Antibody Fv design against an ABM domain-containing protein

A phenylalanine on a helix marked the site chosen on the target, an ABM domain-containing protein. Around it lay aliphatic side chains from helices, strands and a loop, along with polar residues that included a glutamate, a lysine and two asparagines.

Target sequence: MIIIHAIFQVDPAKQQSFLEEIQPLIHSSREESGNVSYDLYKDTEKENVYMMVEVWKDEEAVASHNTSEHFTSFVSKAKQYLTAPLDIKAYNGELVK

Starting antibody Fv: VH: QVQLQESGPGLVKPSETLSLTCTVSGFFEPGAYLHWVRQAPGKGLEWLGVIFGDIFTNYNTPFTSRLTISVDTSKNQFSLKLSSVTAADTAVYYCARTKAISSFHWGQGTLVTVSS VL: EIVLTQSPDFQSVTPKEKVTITCRASQSVSTSLHWYQQKPDQSPKLLIKHINTLASGIPSRFSGSGSGTDFTLTINSLEAEDAATYYCQQASLFTSTFGQGTKLEIK

Folding the sequences together gives this model.
């Protein structure tokens, strides 16, 4: 399985618009057959910092996600909401429990 | 079928900025990972960095202060800028494309010589 | 950062002999380890993808094996055209690294 952590540093003035814009991405990503989970979390200590935690079956699922309309539509708009580049980490692993 | 072709000046003066463009022929996928790799004369392959969409770049650690990779989707191009070059930056520069963690699809390479 | 160390750096070999090139990773690597052949003035040519899958058009005398940190490229019954430099590559979603290369020459 592929696990992705994507950290968003969001412009405080645009936080509500960011949260509205990302909802279609989340919903559609969960409907992809290769998606195990797709969840957005807010950092409890750093205001305006969010992390997407994604779990995918394999690298082909990630590649399919990266070319999807819901992903490319969000990516085309994402830069306007952010105060820093995305911080992305990816892992290969298996569910233990 | 995707083909990649590097272009740019073959000669750059020390302390100036090396600038190269890679043109992607055929289908240009916005979800592809686009890489630069170089090879100094008689040396091995050195990965420089990657760009994904217009939102994410990652550079090899020695290059983080000098390297910029950018994309122009309207022209099916991505580019490399390496500032403050020295003779040590003389190399064949390759662009490459991959999907996720697959092997690279390589361009033909272009020699850039750094000399006064 | 993952460092790939190939062995040997250089080998002079006789045609029809078996050749083994090793690639050792500084950390465990999943299935995204690839092998390339490069001849002078050419781009790297894919030989083996994902540890052990032969790339299209590559002769069956080439094979790959390994797991974790230790990987091997094997050439059974070397041919004169196999004189080249060989590289292992570790590819991830956001980075890549190459071994330093192994140059094979024909005696």
């Amino acid at each position: 399985m592929i696990i992705i952590h994507a950290i968003f540093q969001v412009d405080p003035a645009k936080q509500q618009s960011f949260l509205e814009e990302i909802q279609p991405l989340i919903h559609s990503s969960r409907e992809e057959s290769g998606n195990v989970s797709y969840d957005l979390y807010k950092d409890t200590e750093k205001e305006n910092v969010y992390m997407m935690v994604e779990v995918w079956k394999d690298e082909e699922a990630v590649a399919s996600h990266n070319t999807s309309e819901h992903f490319t539509s969000f990516v085309s708009k994402a830069k306007q909401y952010l105060t820093a580049p995305l911080d992305i980490k990816a892992y290969n692993g298996e569910l233990v429990k | 079928q995707v083909q990649l072709q590097e272009s740019g000046p073959g000669l750059v003066k020390p302390s100036e900025t090396l600038s190269l463009t890679c043109t992607v022929s055929g289908f240009f996928e916005p979800g592809a990972y686009l890489h630069w790799v170089r090879q100094a004369p008689g040396k091995g392959l050195e990965w420089l960095g990657v760009i994904f969409g217009d939102i994410f770049t990652n550079y090899n650690t020695p290059f983080t202060s000098r390297l910029t990779i950018s994309v122009d989707t309207s022209k099916n191009q991505f580019s490399l800028k390496l500032s403050s070059v020295t003779a040590a930056d003389t190399a064949v520069y390759y662009c490459a494309r991959t999907k996720a963690i697959s092997s690279f699809h390589w361009g033909q390479g272009t020699l850039v010589t750094v000399s006064s | 950062e993952i460092v790939l160390t190939q062995s040997p750096d250089f080998q002079s070999v006789t045609p029809k002999e078996k050749v083994t090139i090793t690639c050792r990773a500084s950390q465990s690597v999943s299935t995204s380890l690839h092998w390339y052949q490069q001849k002078p003035d050419q781009s790297p040519k894919l030989l083996i993808k994902h540890i052990n899958t032969l790339a299209s058009g590559i002769p069956s005398r080439f094979s790959g094996s390994g797991s974790g940190t230790d990987f091997t490229l094997t050439i059974n019954s070397l041919e004169a055209e196999d004189a080249a430099t060989y590289y292992c590559q570790q590819a991830s979603l956001f980075t890549s690294t190459f071994g330093q290369g192994t140059k094979l020459e024909i005696k």

All structures and binding effects described here came from computation, not experiment. Residues are numbered sequentially along each chain, not by an antibody scheme. Each round altered the best design so far, called the reference, and was judged against it.

In round 1, heavy-chain F56→K probably impaired binding, according to the prediction. The CDR-H2 phenylalanine had rested against I88 on a target strand, and with lysine there the complex could not be modelled reliably. A charged group would plausibly be a poor partner for that nonpolar side chain. The starting design remained the reference.

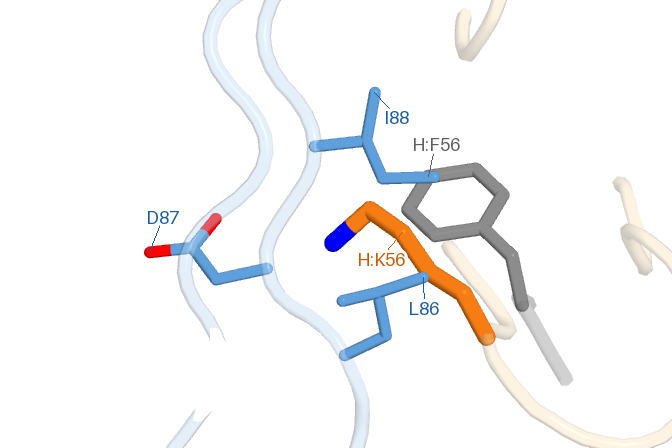
Heavy-chain F56→K beside target L86, D87 and I88, with the old side chain gray, the new one orange and target residues blue. Dashes in these pictures mark polar contacts in a single prediction; the text follows the consensus of the predictions, so the two can differ.

In the heavy-chain F52→Y + light-chain L93→W variant of round 2, predicted recognition of the target was about equal to that of the reference. Heavy-chain F52 had touched target N66 and F71, while the tyrosine kept only F71. In CDR-L3, the leucine had met target A90, and the larger tryptophan also reached I4, V62 and I88. This wider nonpolar contact brought no net benefit, though one change may have offset the other. Neither was kept.

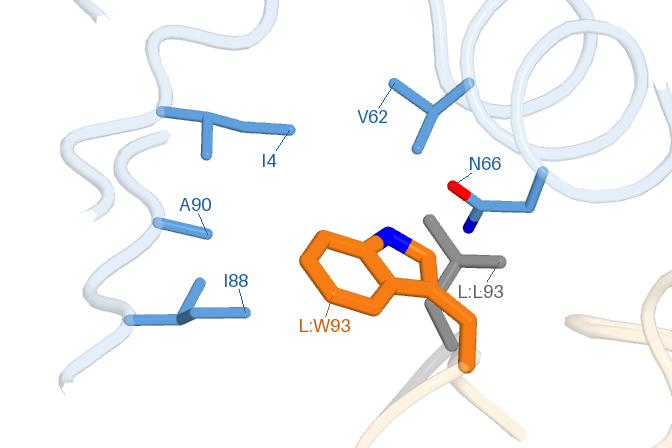
Light-chain L93→W with target I4, V62, N66, I88 and A90, the old binder overlaid on the new pose.

Round 3 made the change light-chain F94→Y, and the computed binding was improved relative to the reference. Both rings lay against target I88 and A90, so the contacts did not explain the gain. Tyrosine preserves the aromatic surface and adds a hydroxyl, which may suit a partly exposed position. This design became the reference.

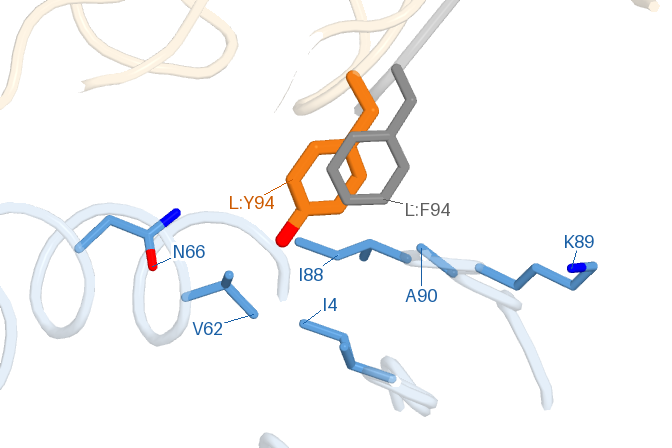
Light-chain F94→Y among target I4, V62, N66, I88, K89 and A90.

Round 4 combined heavy-chain I55→G + I101→F, and the predicted consequence for complex formation was a loss. Heavy-chain I55 had nestled against target V75, K79 and L86, with a hydrogen bond between its backbone and that of L86; glycine only grazed K79. In CDR-H3, the phenylalanine kept the isoleucine's contact with target E59 and added V62.

The binder also shifted. Heavy-chain D54 lost its salt bridge to target K79, heavy-chain F56 moved from target I88 to L86, and heavy-chain A100 left target A63. Stripping a nonpolar anchor from CDR-H2 and loosening its backbone was a plausible cause, but this round did not separate the changes. The pair was dropped.

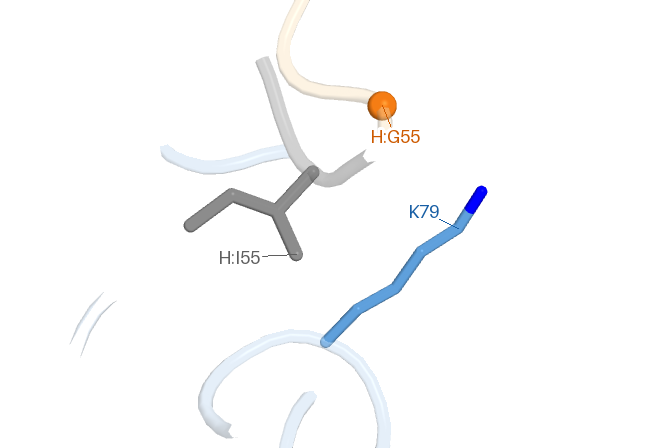
Heavy-chain I55→G near target K79, the old binder overlaid on the new pose.

Next came heavy-chain D54→Q + light-chain L93→D, in round 5, which worsened modelled binding. The neutral glutamine gave up the aspartate's salt bridge to target K79 and scarcely reached that lysine. Light-chain L93, which in this reference lay against target V62 and A63, traded those contacts for a hydrogen bond from aspartate to target N66. The new bond apparently could not repay the lost charge pair and nonpolar contact, although each change's share was unknown. The reference stood.

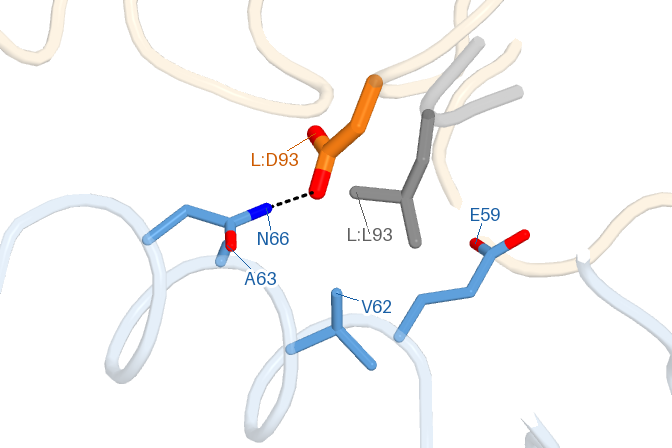
Light-chain L93→D with target E59, V62, A63 and N66.

In round 6, heavy-chain I101→T probably made little difference to predicted binding. Threonine stayed against target E59, as isoleucine had, and added a hydrogen bond to target E60. Elsewhere, heavy-chain I55 replaced heavy-chain F52 against target F71 but lost its backbone bond to target L86. Light-chain L93 gained a backbone hydrogen bond to target E59, while heavy-chain A100 left target A63. These exchanges seemed to cancel, and isoleucine was retained.

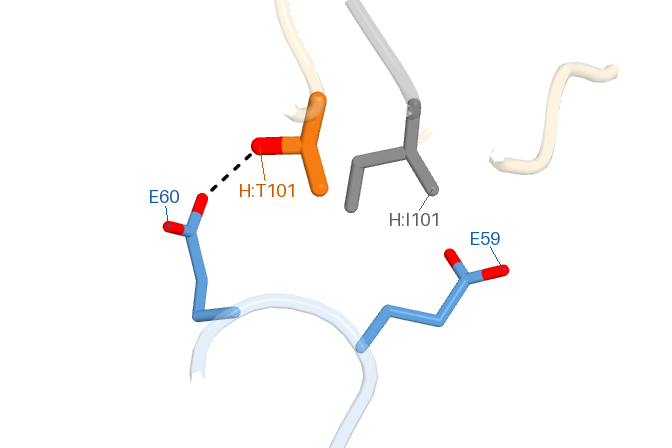
Heavy-chain I101→T beside target E59 and E60.

In the heavy-chain A100→I variant of round 7, computed recognition of the target was poorer than in the reference. Alanine and isoleucine both touched target A63, so the contacts offered no clear reason. A bulky, β-branched side chain may have fitted badly where CDR-H3 approached the helix. Alanine stayed.

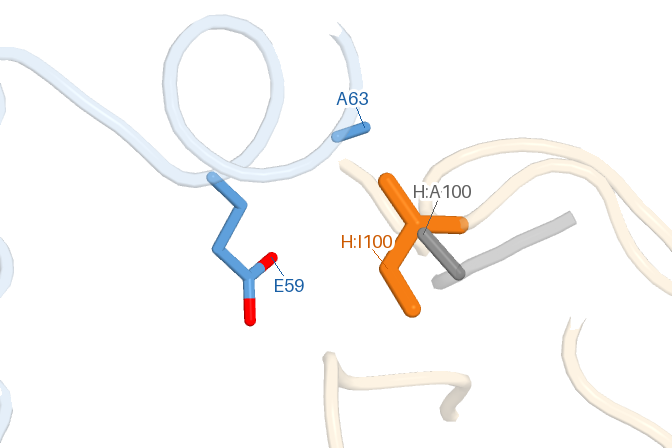
Heavy-chain A100→I beside target E59 and A63.

Round 8 made the change light-chain Y94→K, and predicted binding was greatly weakened relative to the reference. The ring's contacts with target I88 and A90 gave way to a salt bridge from lysine to target D87, and the binder moved. Heavy-chain P30 now met target T72, and light-chain T31 and H50 formed hydrogen bonds to target N92 and E59, respectively.

In exchange, the heavy chain lost the hydrogen bond from Y33 to target N66, the salt bridge from D54 to target K79 and the backbone bond from I55 to target L86. This suggested that a ring on the nonpolar strand helped to position both chains, a role the new charge pair could not fill. Tyrosine was retained.

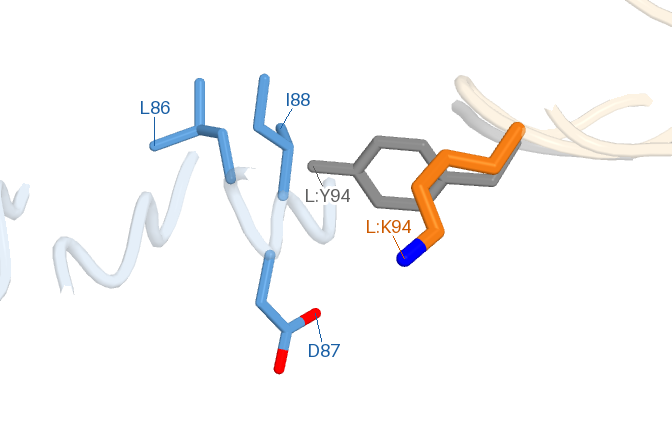
Light-chain Y94→K with target L86, D87 and I88, the old binder overlaid on the new pose.

Round 9 introduced heavy-chain F52→M, with no appreciable consequence for modelled complex formation. Phenylalanine had leaned on target F71, and methionine reached both F71 and V75. A flexible nonpolar side chain appeared able to stand in for the ring, but it offered no advantage and was not adopted.

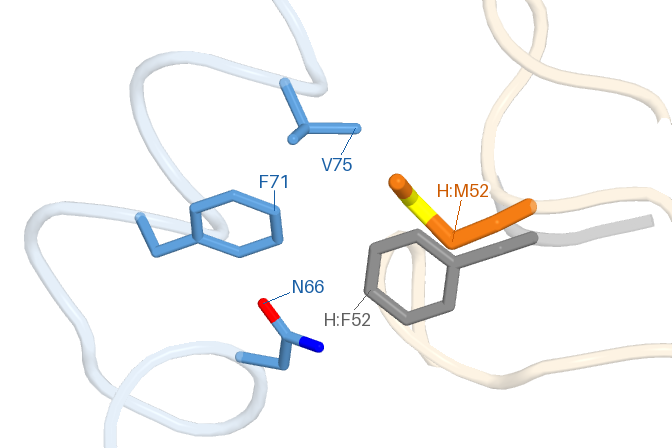
Heavy-chain F52→M with target N66, F71 and V75.

Round 10 brought heavy-chain F56→R + light-chain S30→R, which sharply worsened predicted binding. Heavy-chain F56 had covered target I88, and light-chain S30 had formed a hydrogen bond to target E59. No trustworthy arrangement of the new complex emerged, so nothing showed whether arginine could pair with that glutamate. The result echoed round 1, with a positive charge again replacing the same ring, although the light-chain change could also have contributed. Both were discarded.

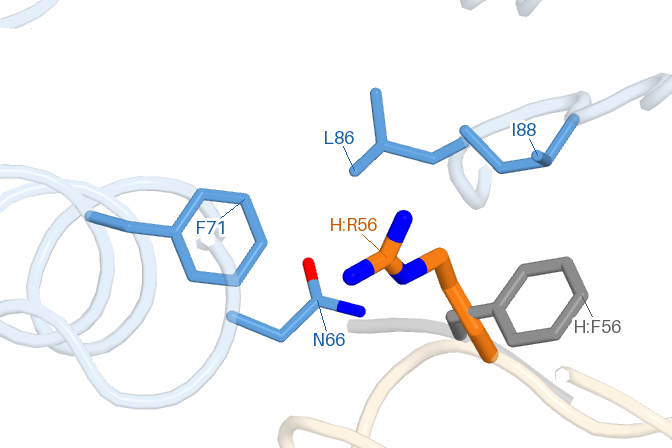
Heavy-chain F56→R with target N66, F71, L86 and I88.

In round 11, heavy-chain F56→I probably left computed binding about where it was. Isoleucine kept the ring's contact with target I88 and added F71, V75 and L86, while light-chain L93 came against target E59. However, heavy-chain D54 lost its salt bridge to target K79, and heavy-chain I55 its backbone bond to target L86. Beside the charged variants, this suggested that nonpolar character mattered more here than aromaticity. The reference was unchanged.

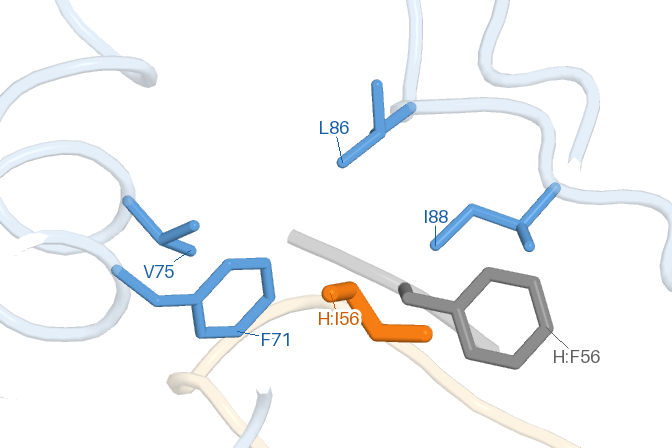
Heavy-chain F56→I among target F71, V75, L86 and I88.

In the light-chain S32→P + S92→P variant of round 12, predicted recognition was poorer than in the reference. Light-chain S32 had formed a hydrogen bond to target E59, which proline merely brushed. At light-chain position 92, both serine and proline made only glancing contact with that glutamate. Proline cannot donate a hydrogen bond and restricts the backbone, so either the lost bond or altered loop shapes could have been responsible. Neither change was carried forward.

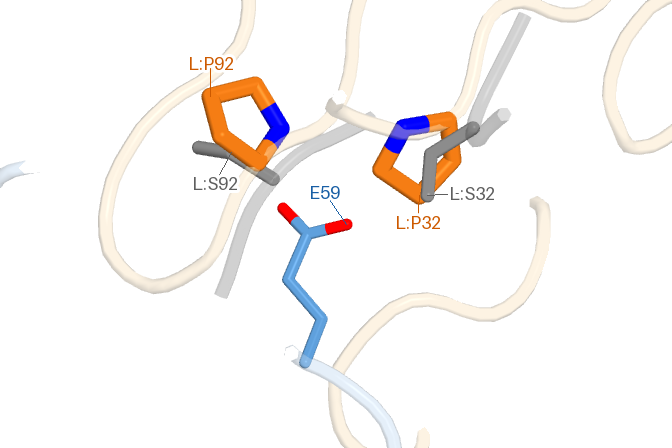
Light-chain S32→P + S92→P around target E59.

Round 13 made the change heavy-chain F52→H, and modelled binding was weakened relative to the reference. Histidine preserved the contact with target F71 and added N66, so lost contact was not the explanation. Since methionine had been tolerated, the likelier reason was that the more polar imidazole suited the target's phenyl ring less well. Phenylalanine stayed.

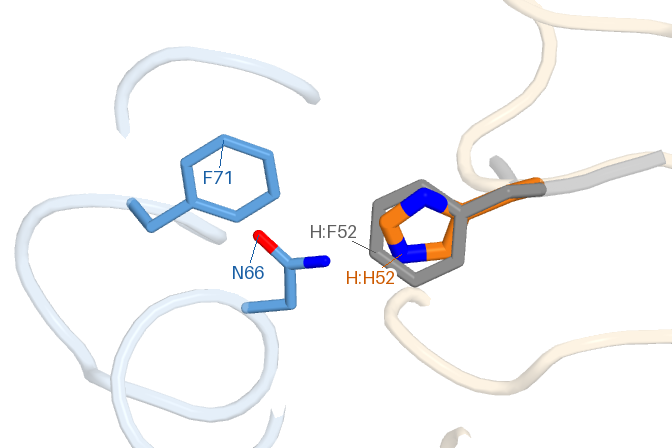
Heavy-chain F52→H beside target N66 and F71.

Round 14 combined heavy-chain G31→S + light-chain S92→F, and the predicted consequence for complex formation was a gain. The CDR-H1 position remained peripheral, with glycine skimming target N66 and T67 and serine skimming N66 and T72. Light-chain S92 had hardly reached target E59, whereas phenylalanine lay against both I2 and E59.

Heavy-chain F56 also gained contact with target L86, light-chain S30 settled against target E59, and light-chain T31 formed a hydrogen bond to it. The new ring plausibly filled unused space, but neither change was tried alone, so the credit belonged to the pair. Both entered the reference.

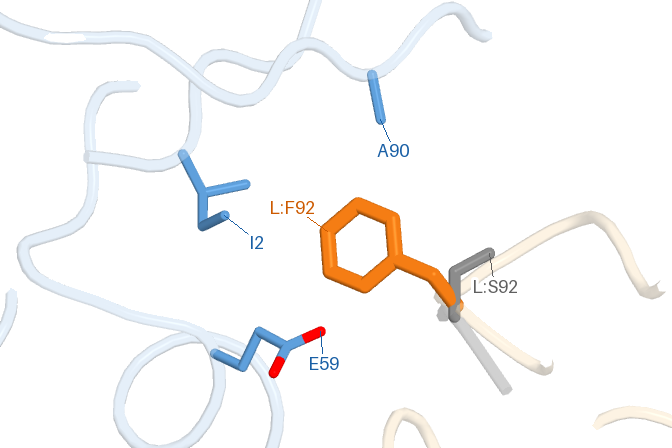
Light-chain S92→F with target I2, E59 and A90.

Round 15 brought heavy-chain I101→F, which improved computed binding. Isoleucine had touched target E59 and A63, while phenylalanine lay along the helix over V62, A63 and N66. Light-chain F92 additionally reached target N92, and light-chain L93 gained contact with target I2 and a backbone hydrogen bond to target E59. Heavy-chain F56 let go of target L86, and light-chain S30 lost its contacts with target E59.

The broad ring seemed to cover this helical face better than isoleucine or threonine had. Its success also pointed to heavy-chain I55→G as the liability in round 4, although the surrounding sequence differed. The change was kept.

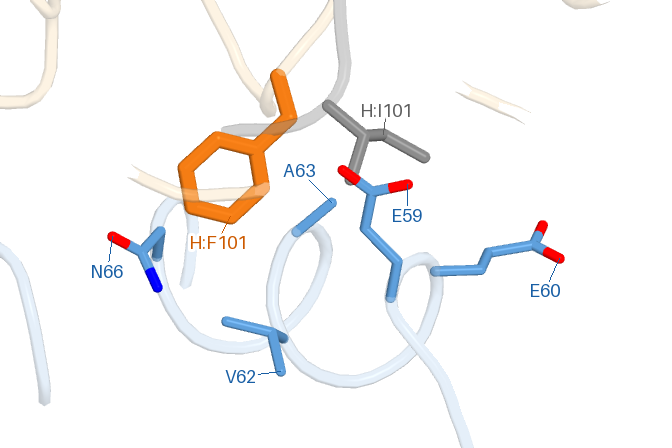
Heavy-chain I101→F with target E59, E60, V62, A63 and N66.

The best design overall carried heavy-chain G31→S + I101→F and light-chain S92→F + F94→Y. It was predicted to bind far better than the start, and its interface was modelled with confidence.

Final design: VH: QVQLQESGPGLVKPSETLSLTCTVSGFFEPSAYLHWVRQAPGKGLEWLGVIFGDIFTNYNTPFTSRLTISVDTSKNQFSLKLSSVTAADTAVYYCARTKAFSSFHWGQGTLVTVSS VL: EIVLTQSPDFQSVTPKEKVTITCRASQSVSTSLHWYQQKPDQSPKLLIKHINTLASGIPSRFSGSGSGTDFTLTINSLEAEDAATYYCQQAFLYTSTFGQGTKLEIK

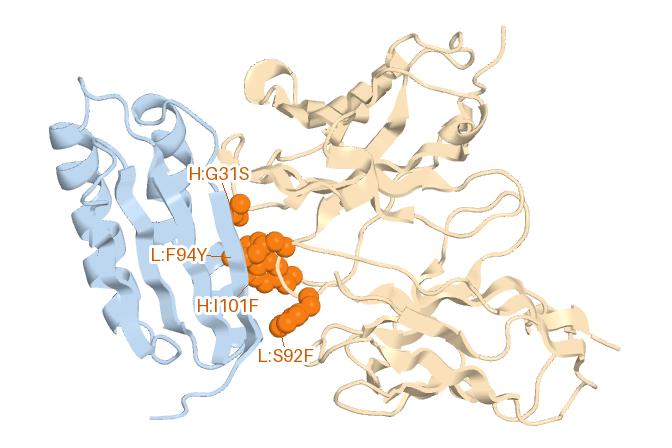
The final complex, with the target pale blue, the binder pale orange and side chains that differ from the start as orange spheres.

The predictions favored broad nonpolar coverage of this target, supported by polar anchors. Aromatic rings suited heavy-chain 101 over target V62, A63 and N66, light-chain 92 by target I2, E59 and N92 (tried only alongside heavy-chain S31), and light-chain 94 over target I88 and A90, where tyrosine did best. Heavy-chain 52, 55 and 56 favored nonpolar side chains against target F71, V75, L86 and I88, with methionine tolerated at 52 and isoleucine at 56. Heavy-chain 100 did better small. The polar links to preserve were heavy-chain Y33 to target N66, heavy-chain D54 to target K79, the heavy-chain I55 backbone to target L86, and light-chain S32 to target E59.

The predictions disfavored positive charge at heavy-chain 56 or light-chain 94, histidine at heavy-chain 52 and isoleucine at heavy-chain 100. On the less certain evidence of paired changes, they also argued against glycine at heavy-chain 55, glutamine at heavy-chain 54, aspartate at light-chain 93 and prolines at light-chain 32 and 92.